# Reading an antibody interface on a nucleotidyltransferase domain

## The surface and the starting binder

The surface covered by this binder was mostly helical, with a nearby loop and strand at its edge. It mixed positively charged side chains with greasy and aromatic ones, and a few acidic residues sat among them. The target was a bacterial nucleotidyltransferase domain-containing protein, from a broad family whose members transfer nucleotides onto other molecules. The binder was an antibody Fv, made of a heavy-chain domain (VH) and a light-chain domain (VL). Both the structures and the binding effects described here are computational predictions, not laboratory measurements.

Target sequence: MDLKQRPKRGTFMCSKSNLNDLLSEVAQYAQEYFGSSLDAVILYGSYARGDADDESDVDIMLLIKRSAEELAAQRKVWTKFGTALDLKYNVFTSFWLQDADTFYSWKDVMPFFNNIIKEGVRIRV

Starting binder: VH: EVQLQESGAELMKPGASVKISCKATGYSFRSYSPEWIKQRPGHSLEWIGEIFPRKGRLYYNEKVKGKVTFTADASSNTAYMQLSSLTSEDSAVYYCARDNLFGTYWGQGTTLTVSS VL: DIELTQSPATLSVTPGDSVSLSCRASQSVQNLLHWYQQKSHESPRLLIKYESELLSGIPSRFSGSGSGTDFTLSINSVETEDFGVYFCQQHYGVVDTFGGGTKLDIK

Predicted complex (target, then binder):
Amino acid sequence: MDLKQRPKRGTFMCSKSNLNDLLSEVAQYAQEYFGSSLDAVILYGSYARGDADDESDVDIMLLIKRSAEELAAQRKVWTKFGTALDLKYNVFTSFWLQDADTFYSWKDVMPFFNNIIKEGVRIRV
Amino acid sequence: EVQLQESGAELMKPGASVKISCKATGYSFRSYSPEWIKQRPGHSLEWIGEIFPRKGRLYYNEKVKGKVTFTADASSNTAYMQLSSLTSEDSAVYYCARDNLFGTYWGQGTTLTVSS
Amino acid sequence: DIELTQSPATLSVTPGDSVSLSCRASQSVQNLLHWYQQKSHESPRLLIKYESELLSGIPSRFSGSGSGTDFTLSINSVETEDFGVYFCQQHYGVVDTFGGGTKLDIK
């Protein structure tokens, strides 16, 4: 990507009520899109820890029982969905599509995955 | 209100390169996500790819790998598509559009003619 | 790539007729299917998004239905301004694709 200047986000901190509504939309869309392949929807990062500010991403991991190659093909759809949520809720969403096999194989050794286990909030699907 | 203004028509020779621009006005940068679509005379629409400047991502149709390069200039709210090694099959109208999740806007189209 | 097959290729009608235009996908695109109208020498115009959501300013005589692989655009009581080419588009796959179009002609 050849982007010369990146603007400030202009977002504000998502309220608890708006965050719950946003996460409900994500969970519903993920269930419709992935069906039985959906393993988990996990909020992580500063919103999960409770220390978010108005520059913070809403960080969401989707654990999927599909190959990393298949998930790479599906990132554009989720980028579009995230952009729509950003506009609706005036936030910055960040989706991480992760194949479940790799996540569970490496969760105890990779710091990023370990943090998801320790700090993440699983969203009821 | 979003408006998309494309650069003017181009007459090019085979083997040359051309850069088509798409300037967006009346919008928040957060919502600017241009996509590029090709239409040859008498043919359907062909998706070339999409840029998400806010997310820092771009996606190309595999069929145009090596032919097309996307760039963007956030300070001027302008997206660019460069086509290289032009052939007569590149002769078409090229549209930029904002993706349909946001109430789709289309540019007026840039006619590219590649003649030998 | 996900192929979209539109039928018929051309449909000749008299104003006042009601018509249905078909779009079939080679695999499920769920509801990520959109309908456009393109009049001669104009850019395409979005009519319906997500299978059935009519855009603001589009006449209510237009409607969309279907899901998965089979989609229909319906025009109840065609008016003279409705003539043109109609395309379906999917956003489910990595590569967006369009159908071949249905030309709506006046009889």

Residues are numbered sequentially along each chain. In the starting model, VH supplied most of the contacts, largely through CDR-H2. Phe52 lay against target Thr79 and Lys80, Arg54 and Lys55 formed salt bridges with target Asp86, and Tyr59 covered target Arg75, Lys76 and Thr79. VL reached target Tyr33 through CDR-L1 and the stretch from Ala73 to Lys80 through CDR-L3. This design was the first parent, meaning the best design so far.

## Trial 1: VH Y59Q

Y59Q in VH, applied to this binder, was predicted to yield a much looser binder of the target. The parent stayed the same. Tyr59, in CDR-H2, had packed on target Arg75, Lys76 and Thr79 and hydrogen-bonded to Thr79. With Gln59 the model settled on no reliable placement, so its new contacts could not be read. Glutamine is polar but has no aromatic ring, and losing that broad packing surface probably hurt.

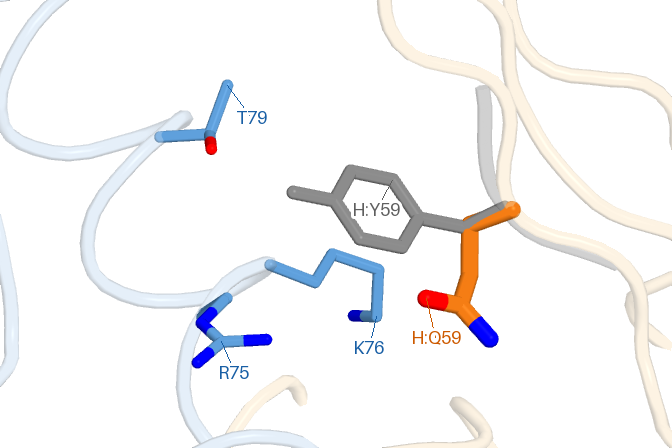
VH Y59Q, with the variant laid onto the earlier design's pose, near target Arg75, Lys76 and Thr79; the old side chain is gray, the new one orange and the target's residues blue. Only one of the repeated predictions is pictured each time, with dashes for its possible hydrogen bonds; the text follows the consensus of the predictions, so the two can differ.

## Trial 2: VH F52Q + VL Q30Y

For VH F52Q + VL Q30Y, the predicted effect on binding was strongly unfavorable, and the parent was kept. Phe52, in CDR-H2, had packed on target Thr79 and Lys80. Gln30, in CDR-L1, had packed on target Tyr33 and hydrogen-bonded to the backbone of Glu32 and Tyr33. Neither replacement had a trustworthy modelled position. Swapping an aromatic side chain for a polar one at VH 52 may have cost packing, but the pair could not be separated.

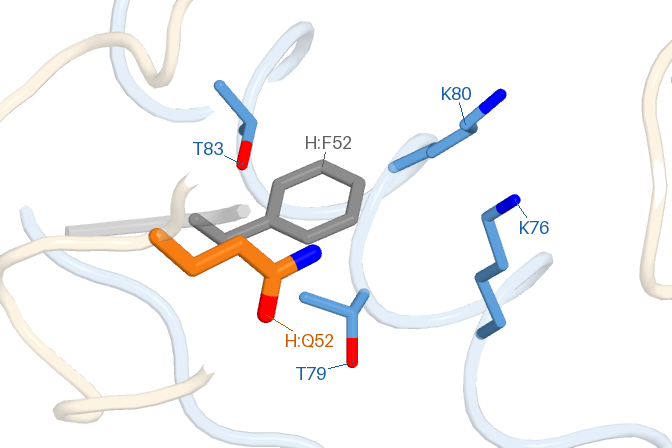
VH F52Q near target Lys76, Thr79, Lys80 and Thr83.

## Trial 3: VH G56R + R57Y

The G56R + R57Y form of the binder was predicted to grip the target about as tightly as the parent, which was retained. Both positions are in CDR-H2. Residue 56 made only slight contact with target Leu3, before and after. Arg57 had hydrogen-bonded to target Thr79, whereas Tyr57 packed on target Arg75. Contacts from VH Phe29, Leu58 and Thr71 to the target's first few residues also disappeared. The new aromatic packing may have offset the lost contacts.

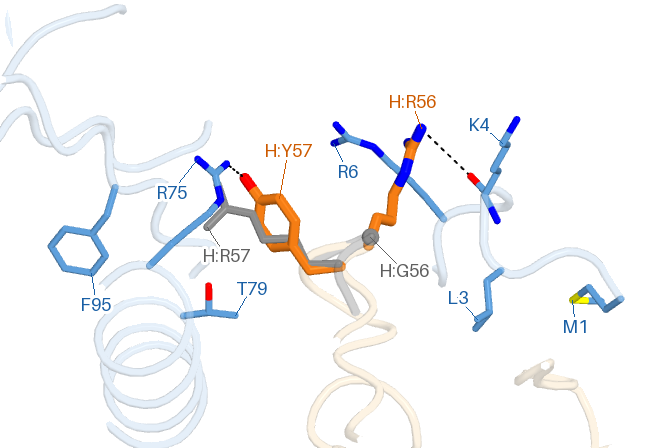
VH R57Y and G56R near target Met1, Leu3, Lys4, Arg6, Arg75, Thr79 and Phe95.

## Trial 4: VH F52W + R54Q

F52W + R54Q in VH was predicted to yield a much looser binder, so the parent did not change. Phe52 had packed on target Thr79 and Lys80, while Arg54, also in CDR-H2, had paired with target Asp86 and packed on Phe92. The variant had no dependable modelled pose. Glutamine carries no charge to pair with Asp86, which may have contributed. Tryptophan is aromatic but larger than phenylalanine, and its share of the loss remained unknown.

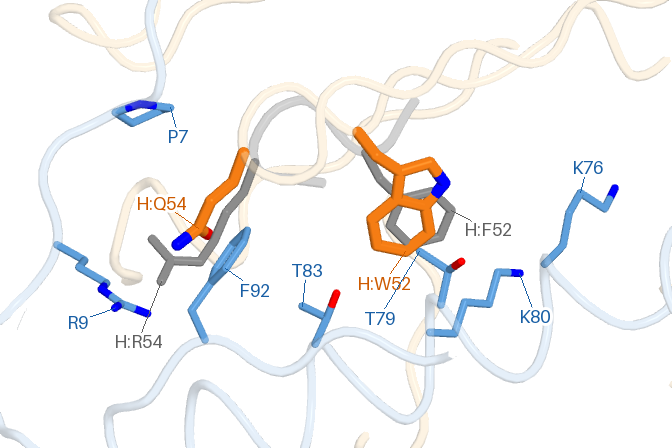
VH R54Q and F52W near target Pro7, Arg9, Lys76, Thr79, Lys80, Thr83 and Phe92.

## Trial 5: VH E50D + R54Y

For E50D + R54Y in VH, the predicted effect on binding was unfavorable, though less severe than in Trial 4. The parent remained in place. Glu50, in CDR-H2, had formed a salt bridge with target Lys80, and Arg54 had paired with Asp86. No firm pose emerged to show what replaced them. Aspartate keeps the negative charge of glutamate, but tyrosine cannot replace arginine's positive charge opposite Asp86, a plausible part of the loss.

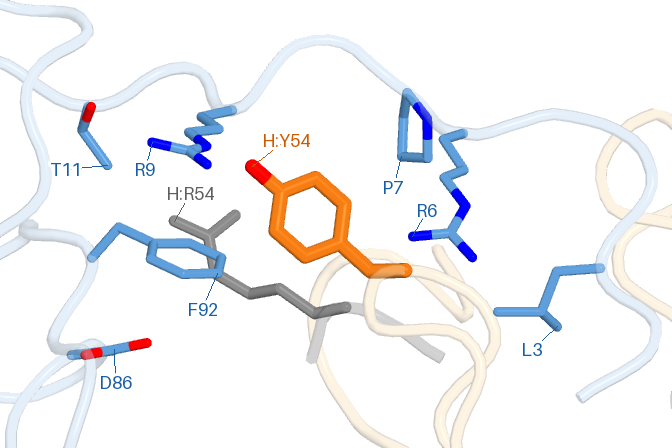
VH R54Y, with the variant laid onto the earlier design's pose, near target Leu3, Arg6, Pro7, Arg9, Thr11, Asp86 and Phe92.

## Trial 6: VH R57E

The R57E form of the binder was predicted to grip the target more tightly, and it became the new parent. Arg57 had hydrogen-bonded to target Thr79. Glu57 kept that bond, packed on Thr79 and added a salt bridge with target Arg75. The likely reason is charge: glutamate is attracted to Arg75, whereas arginine is not. The gain came despite the loss of a Tyr59 hydrogen bond to Thr79 and of some packing by VH Phe102 and VL His91.

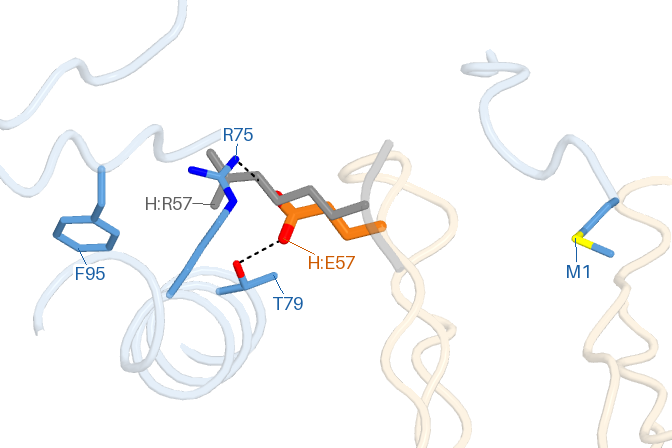
VH R57E near target Met1, Arg75, Thr79 and Phe95.

## Trial 7: VL L32F + H91D

VL L32F + H91D, applied to the new parent, was predicted to yield a tighter binder, and both mutations were carried forward. Leu32, in CDR-L1, had packed on target Tyr29 and Tyr33; Phe32 packed on Tyr33 and Val77. His91, in CDR-L3, had made only faint contact with Tyr29 and Val77, while Asp91 formed a salt bridge with target Lys80. That opposite-charge pairing may have helped, but the trial did not show how much each mutation contributed.

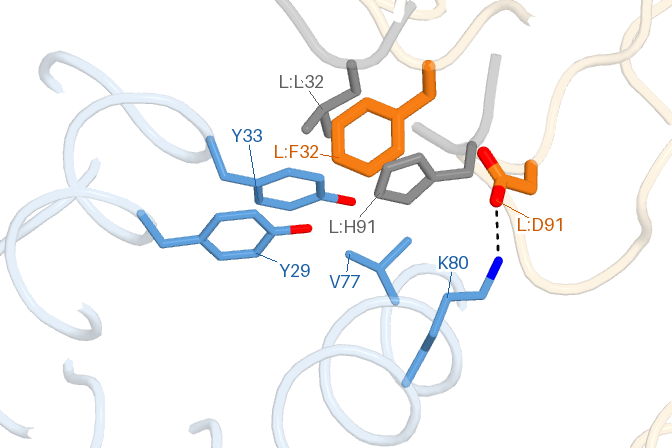
VL L32F and H91D near target Tyr29, Tyr33, Val77 and Lys80.

## Trial 8: VH R54L + E57W

For R54L + E57W in VH, the predicted effect on binding was strongly unfavorable, and the parent stood. Arg54 had paired with target Asp86, packed on Phe92 and hydrogen-bonded to the backbone of Val91. Glu57 had held Arg75 and Thr79. The model could not place the variant with confidence. Two charged side chains were replaced by uncharged ones, so the loss of both salt bridges is a reasonable suspect, without showing which mattered more.

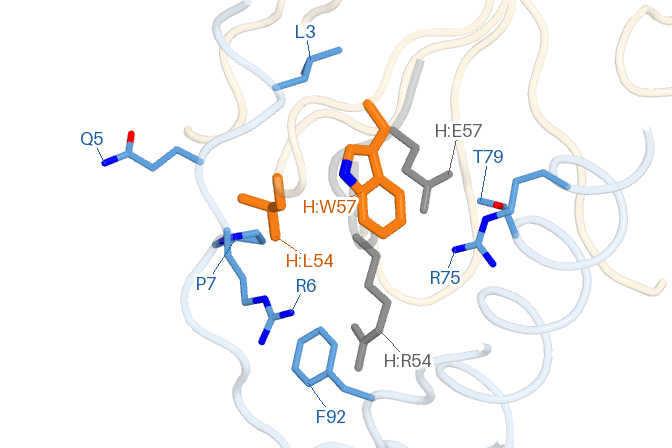
VH R54L and E57W, with the variant laid onto the earlier design's pose, near target Leu3, Gln5, Arg6, Pro7, Arg75, Thr79 and Phe92.

## Trial 9: VL V94N

The V94N form of the binder was predicted to grip the target more tightly, and it became the parent. Val94, in CDR-L3, had packed on target Ala73 and used its own backbone to hydrogen-bond with Ala73 and Lys76. Asn94 kept the backbone pairing with Ala73, and its side chain hydrogen-bonded to the backbone of Ala72, Arg75 and Lys76. Valine's side chain cannot form hydrogen bonds, which probably explains the gain.

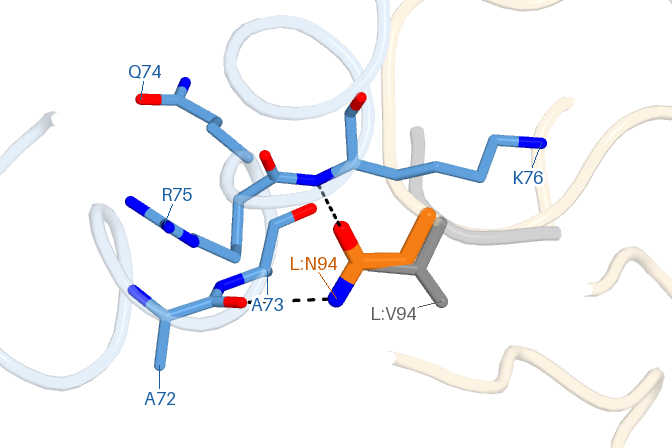
VL V94N near target Ala72, Ala73, Gln74, Arg75 and Lys76.

## Trial 10: VH L58I + VL G93V

VH L58I + VL G93V was predicted to yield a tighter binder, and the pair joined the parent. Residue 58, in CDR-H2, had no lasting target contact before or after. At VL 93, in CDR-L3, valine made slight contact with target Ala73, Gln74, Lys76 and Val77, little more than glycine had. Neighboring Asn94 regained a backbone hydrogen bond to Lys76. These small changes did not clearly explain the improvement or divide it between the mutations.

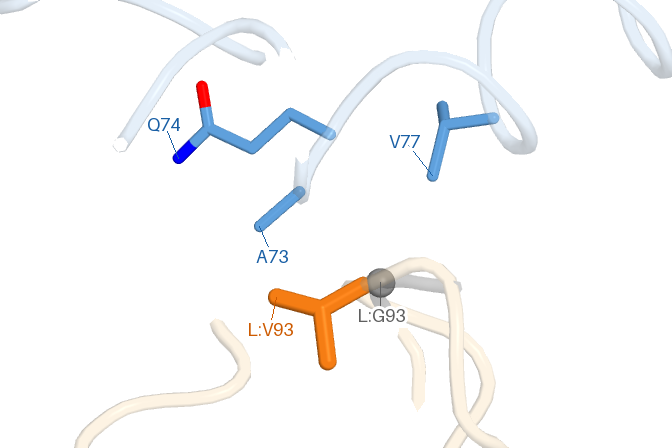
VL G93V near target Ala73, Gln74 and Val77.

## Trial 11: VL Q30V

For Q30V in VL, the predicted effect on binding was essentially null, so the parent was kept. Gln30 had packed on target Tyr33; Val30 only grazed Glu32 and Tyr33. Nearby, VL Asn31 gained a hydrogen bond to Glu32 and Tyr92 gained one to Arg66, while VH Tyr59 and VL Phe32 each lost some packing. These gains and losses may have roughly balanced.

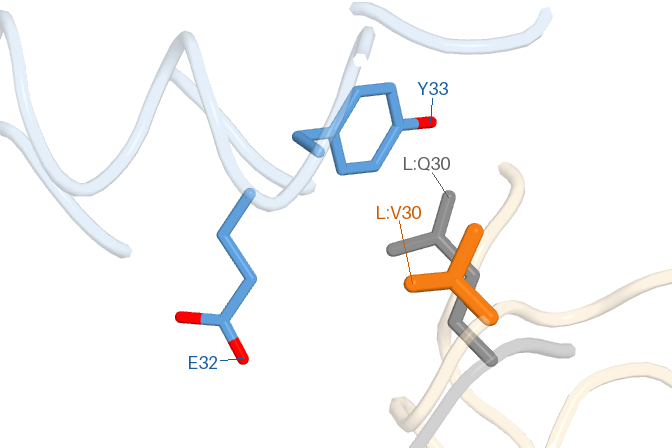
VL Q30V near target Glu32 and Tyr33.

## Trial 12: VH F52P

The F52P form of the binder was predicted to grip the target far less tightly, and the parent was unchanged. In this parent, Phe52 packed on target Lys76, Thr79 and Lys80. Pro52 came with no reliable pose. Here position 52 changed alone, so the loss belonged to this replacement. Proline is smaller and not aromatic, so it probably could not supply the same packing.

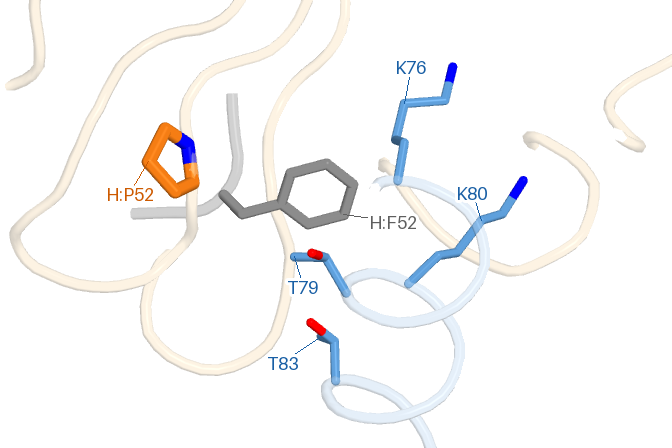
VH F52P, with the variant laid onto the earlier design's pose, near target Lys76, Thr79, Lys80 and Thr83.

## Trial 13: VH F52R + VL V93Y

VH F52R + VL V93Y was predicted to yield a much looser binder, and the parent held. The binder shifted on the target. Arg52 packed only on Thr79, and Tyr93 made faint contacts much like those of Val93. VH Arg54 left Asp86 for target Asp57, and VH Glu35 took over the salt bridge to Lys76 from Glu50. A positive charge at VH 52 probably suited a site near Lys76 and Lys80 poorly, though V93Y may also have contributed.

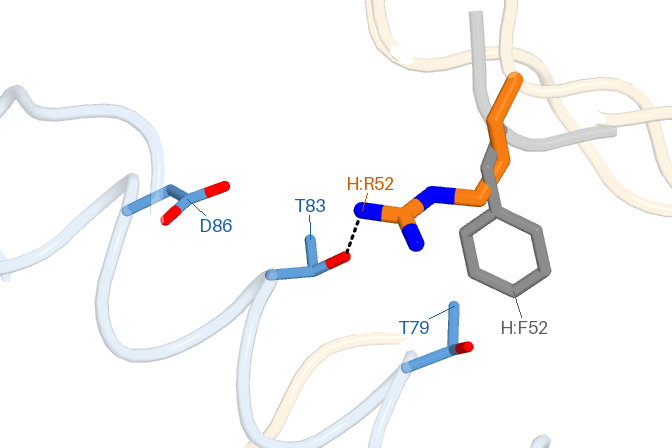
VH F52R, with the old binder laid onto the new pose, near target Thr79, Thr83 and Asp86.

## Trial 14: VH K55Q + VL N94M

For VH K55Q + VL N94M, the predicted effect on binding was strongly unfavorable, and the parent was retained. Lys55, in CDR-H2, had paired with target Asp86, hydrogen-bonded to Thr93 and packed on Thr79, Gly82 and Phe92; Gln55 kept only the Thr79 packing. Met94 lost the side-chain hydrogen bonds that Asn94 had made. New salt bridges from VH Glu35 and Glu50 to Lys80 did not rescue the prediction. Losing a charge and a polar side chain likely hurt, in unknown proportions.

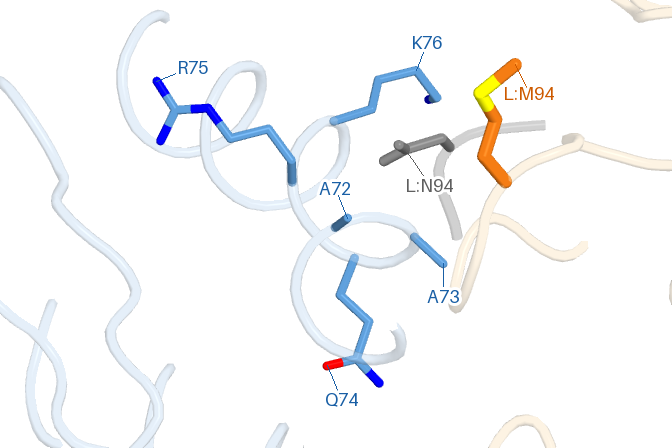
VL N94M near target Ala72, Ala73, Gln74, Arg75 and Lys76.

## The best design

The best design was the parent that emerged from Trial 10, carrying R57E and L58I in VH and L32F, H91D, G93V and V94N in VL. It was predicted to bind far more tightly than the starting binder.

Final binder: VH: EVQLQESGAELMKPGASVKISCKATGYSFRSYSPEWIKQRPGHSLEWIGEIFPRKGEIYYNEKVKGKVTFTADASSNTAYMQLSSLTSEDSAVYYCARDNLFGTYWGQGTTLTVSS VL: DIELTQSPATLSVTPGDSVSLSCRASQSVQNFLHWYQQKSHESPRLLIKYESELLSGIPSRFSGSGSGTDFTLSINSVETEDFGVYFCQQDYVNVDTFGGGTKLDIK

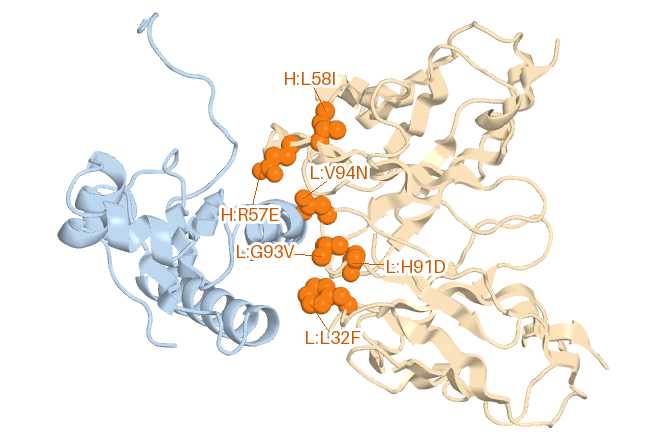
The whole final complex, with the target pale blue, the binder pale orange and the side chains that differ from the start shown as orange spheres.

## What this target wants from a binder

The predictions favor an aromatic core in CDR-H2. Phenylalanine at VH 52 covers Lys76, Thr79 and Lys80, and every replacement tried there came with a large loss, although only proline was tested alone. Tyrosine at VH 59 belongs to the same core, and glutamine was a poor substitute.

Around that core, charge should complement the target. The clearest case is glutamate at VH 57, facing Arg75. Aspartate at VL 91, facing Lys80, is promising, but it arrived together with phenylalanine at VL 32. Arginine at VH 54 and lysine at VH 55 both pair with Asp86 and look worth keeping, although their replacements were always tested alongside other mutations.

At VL 94, the predictions favor a small polar side chain: asparagine can hydrogen-bond to the helix backbone around Ala72 to Lys76, and it improved on valine by itself. VL 30 seems more forgiving, since valine did about as well as glutamine. The benefit of isoleucine at VH 58 with valine at VL 93 remains unexplained.

What to avoid, then, is trading away the aromatic packing at VH 52 and 59, placing a positive charge at VH 52 near the lysines, or neutralizing the residues that face Asp86 and Arg75.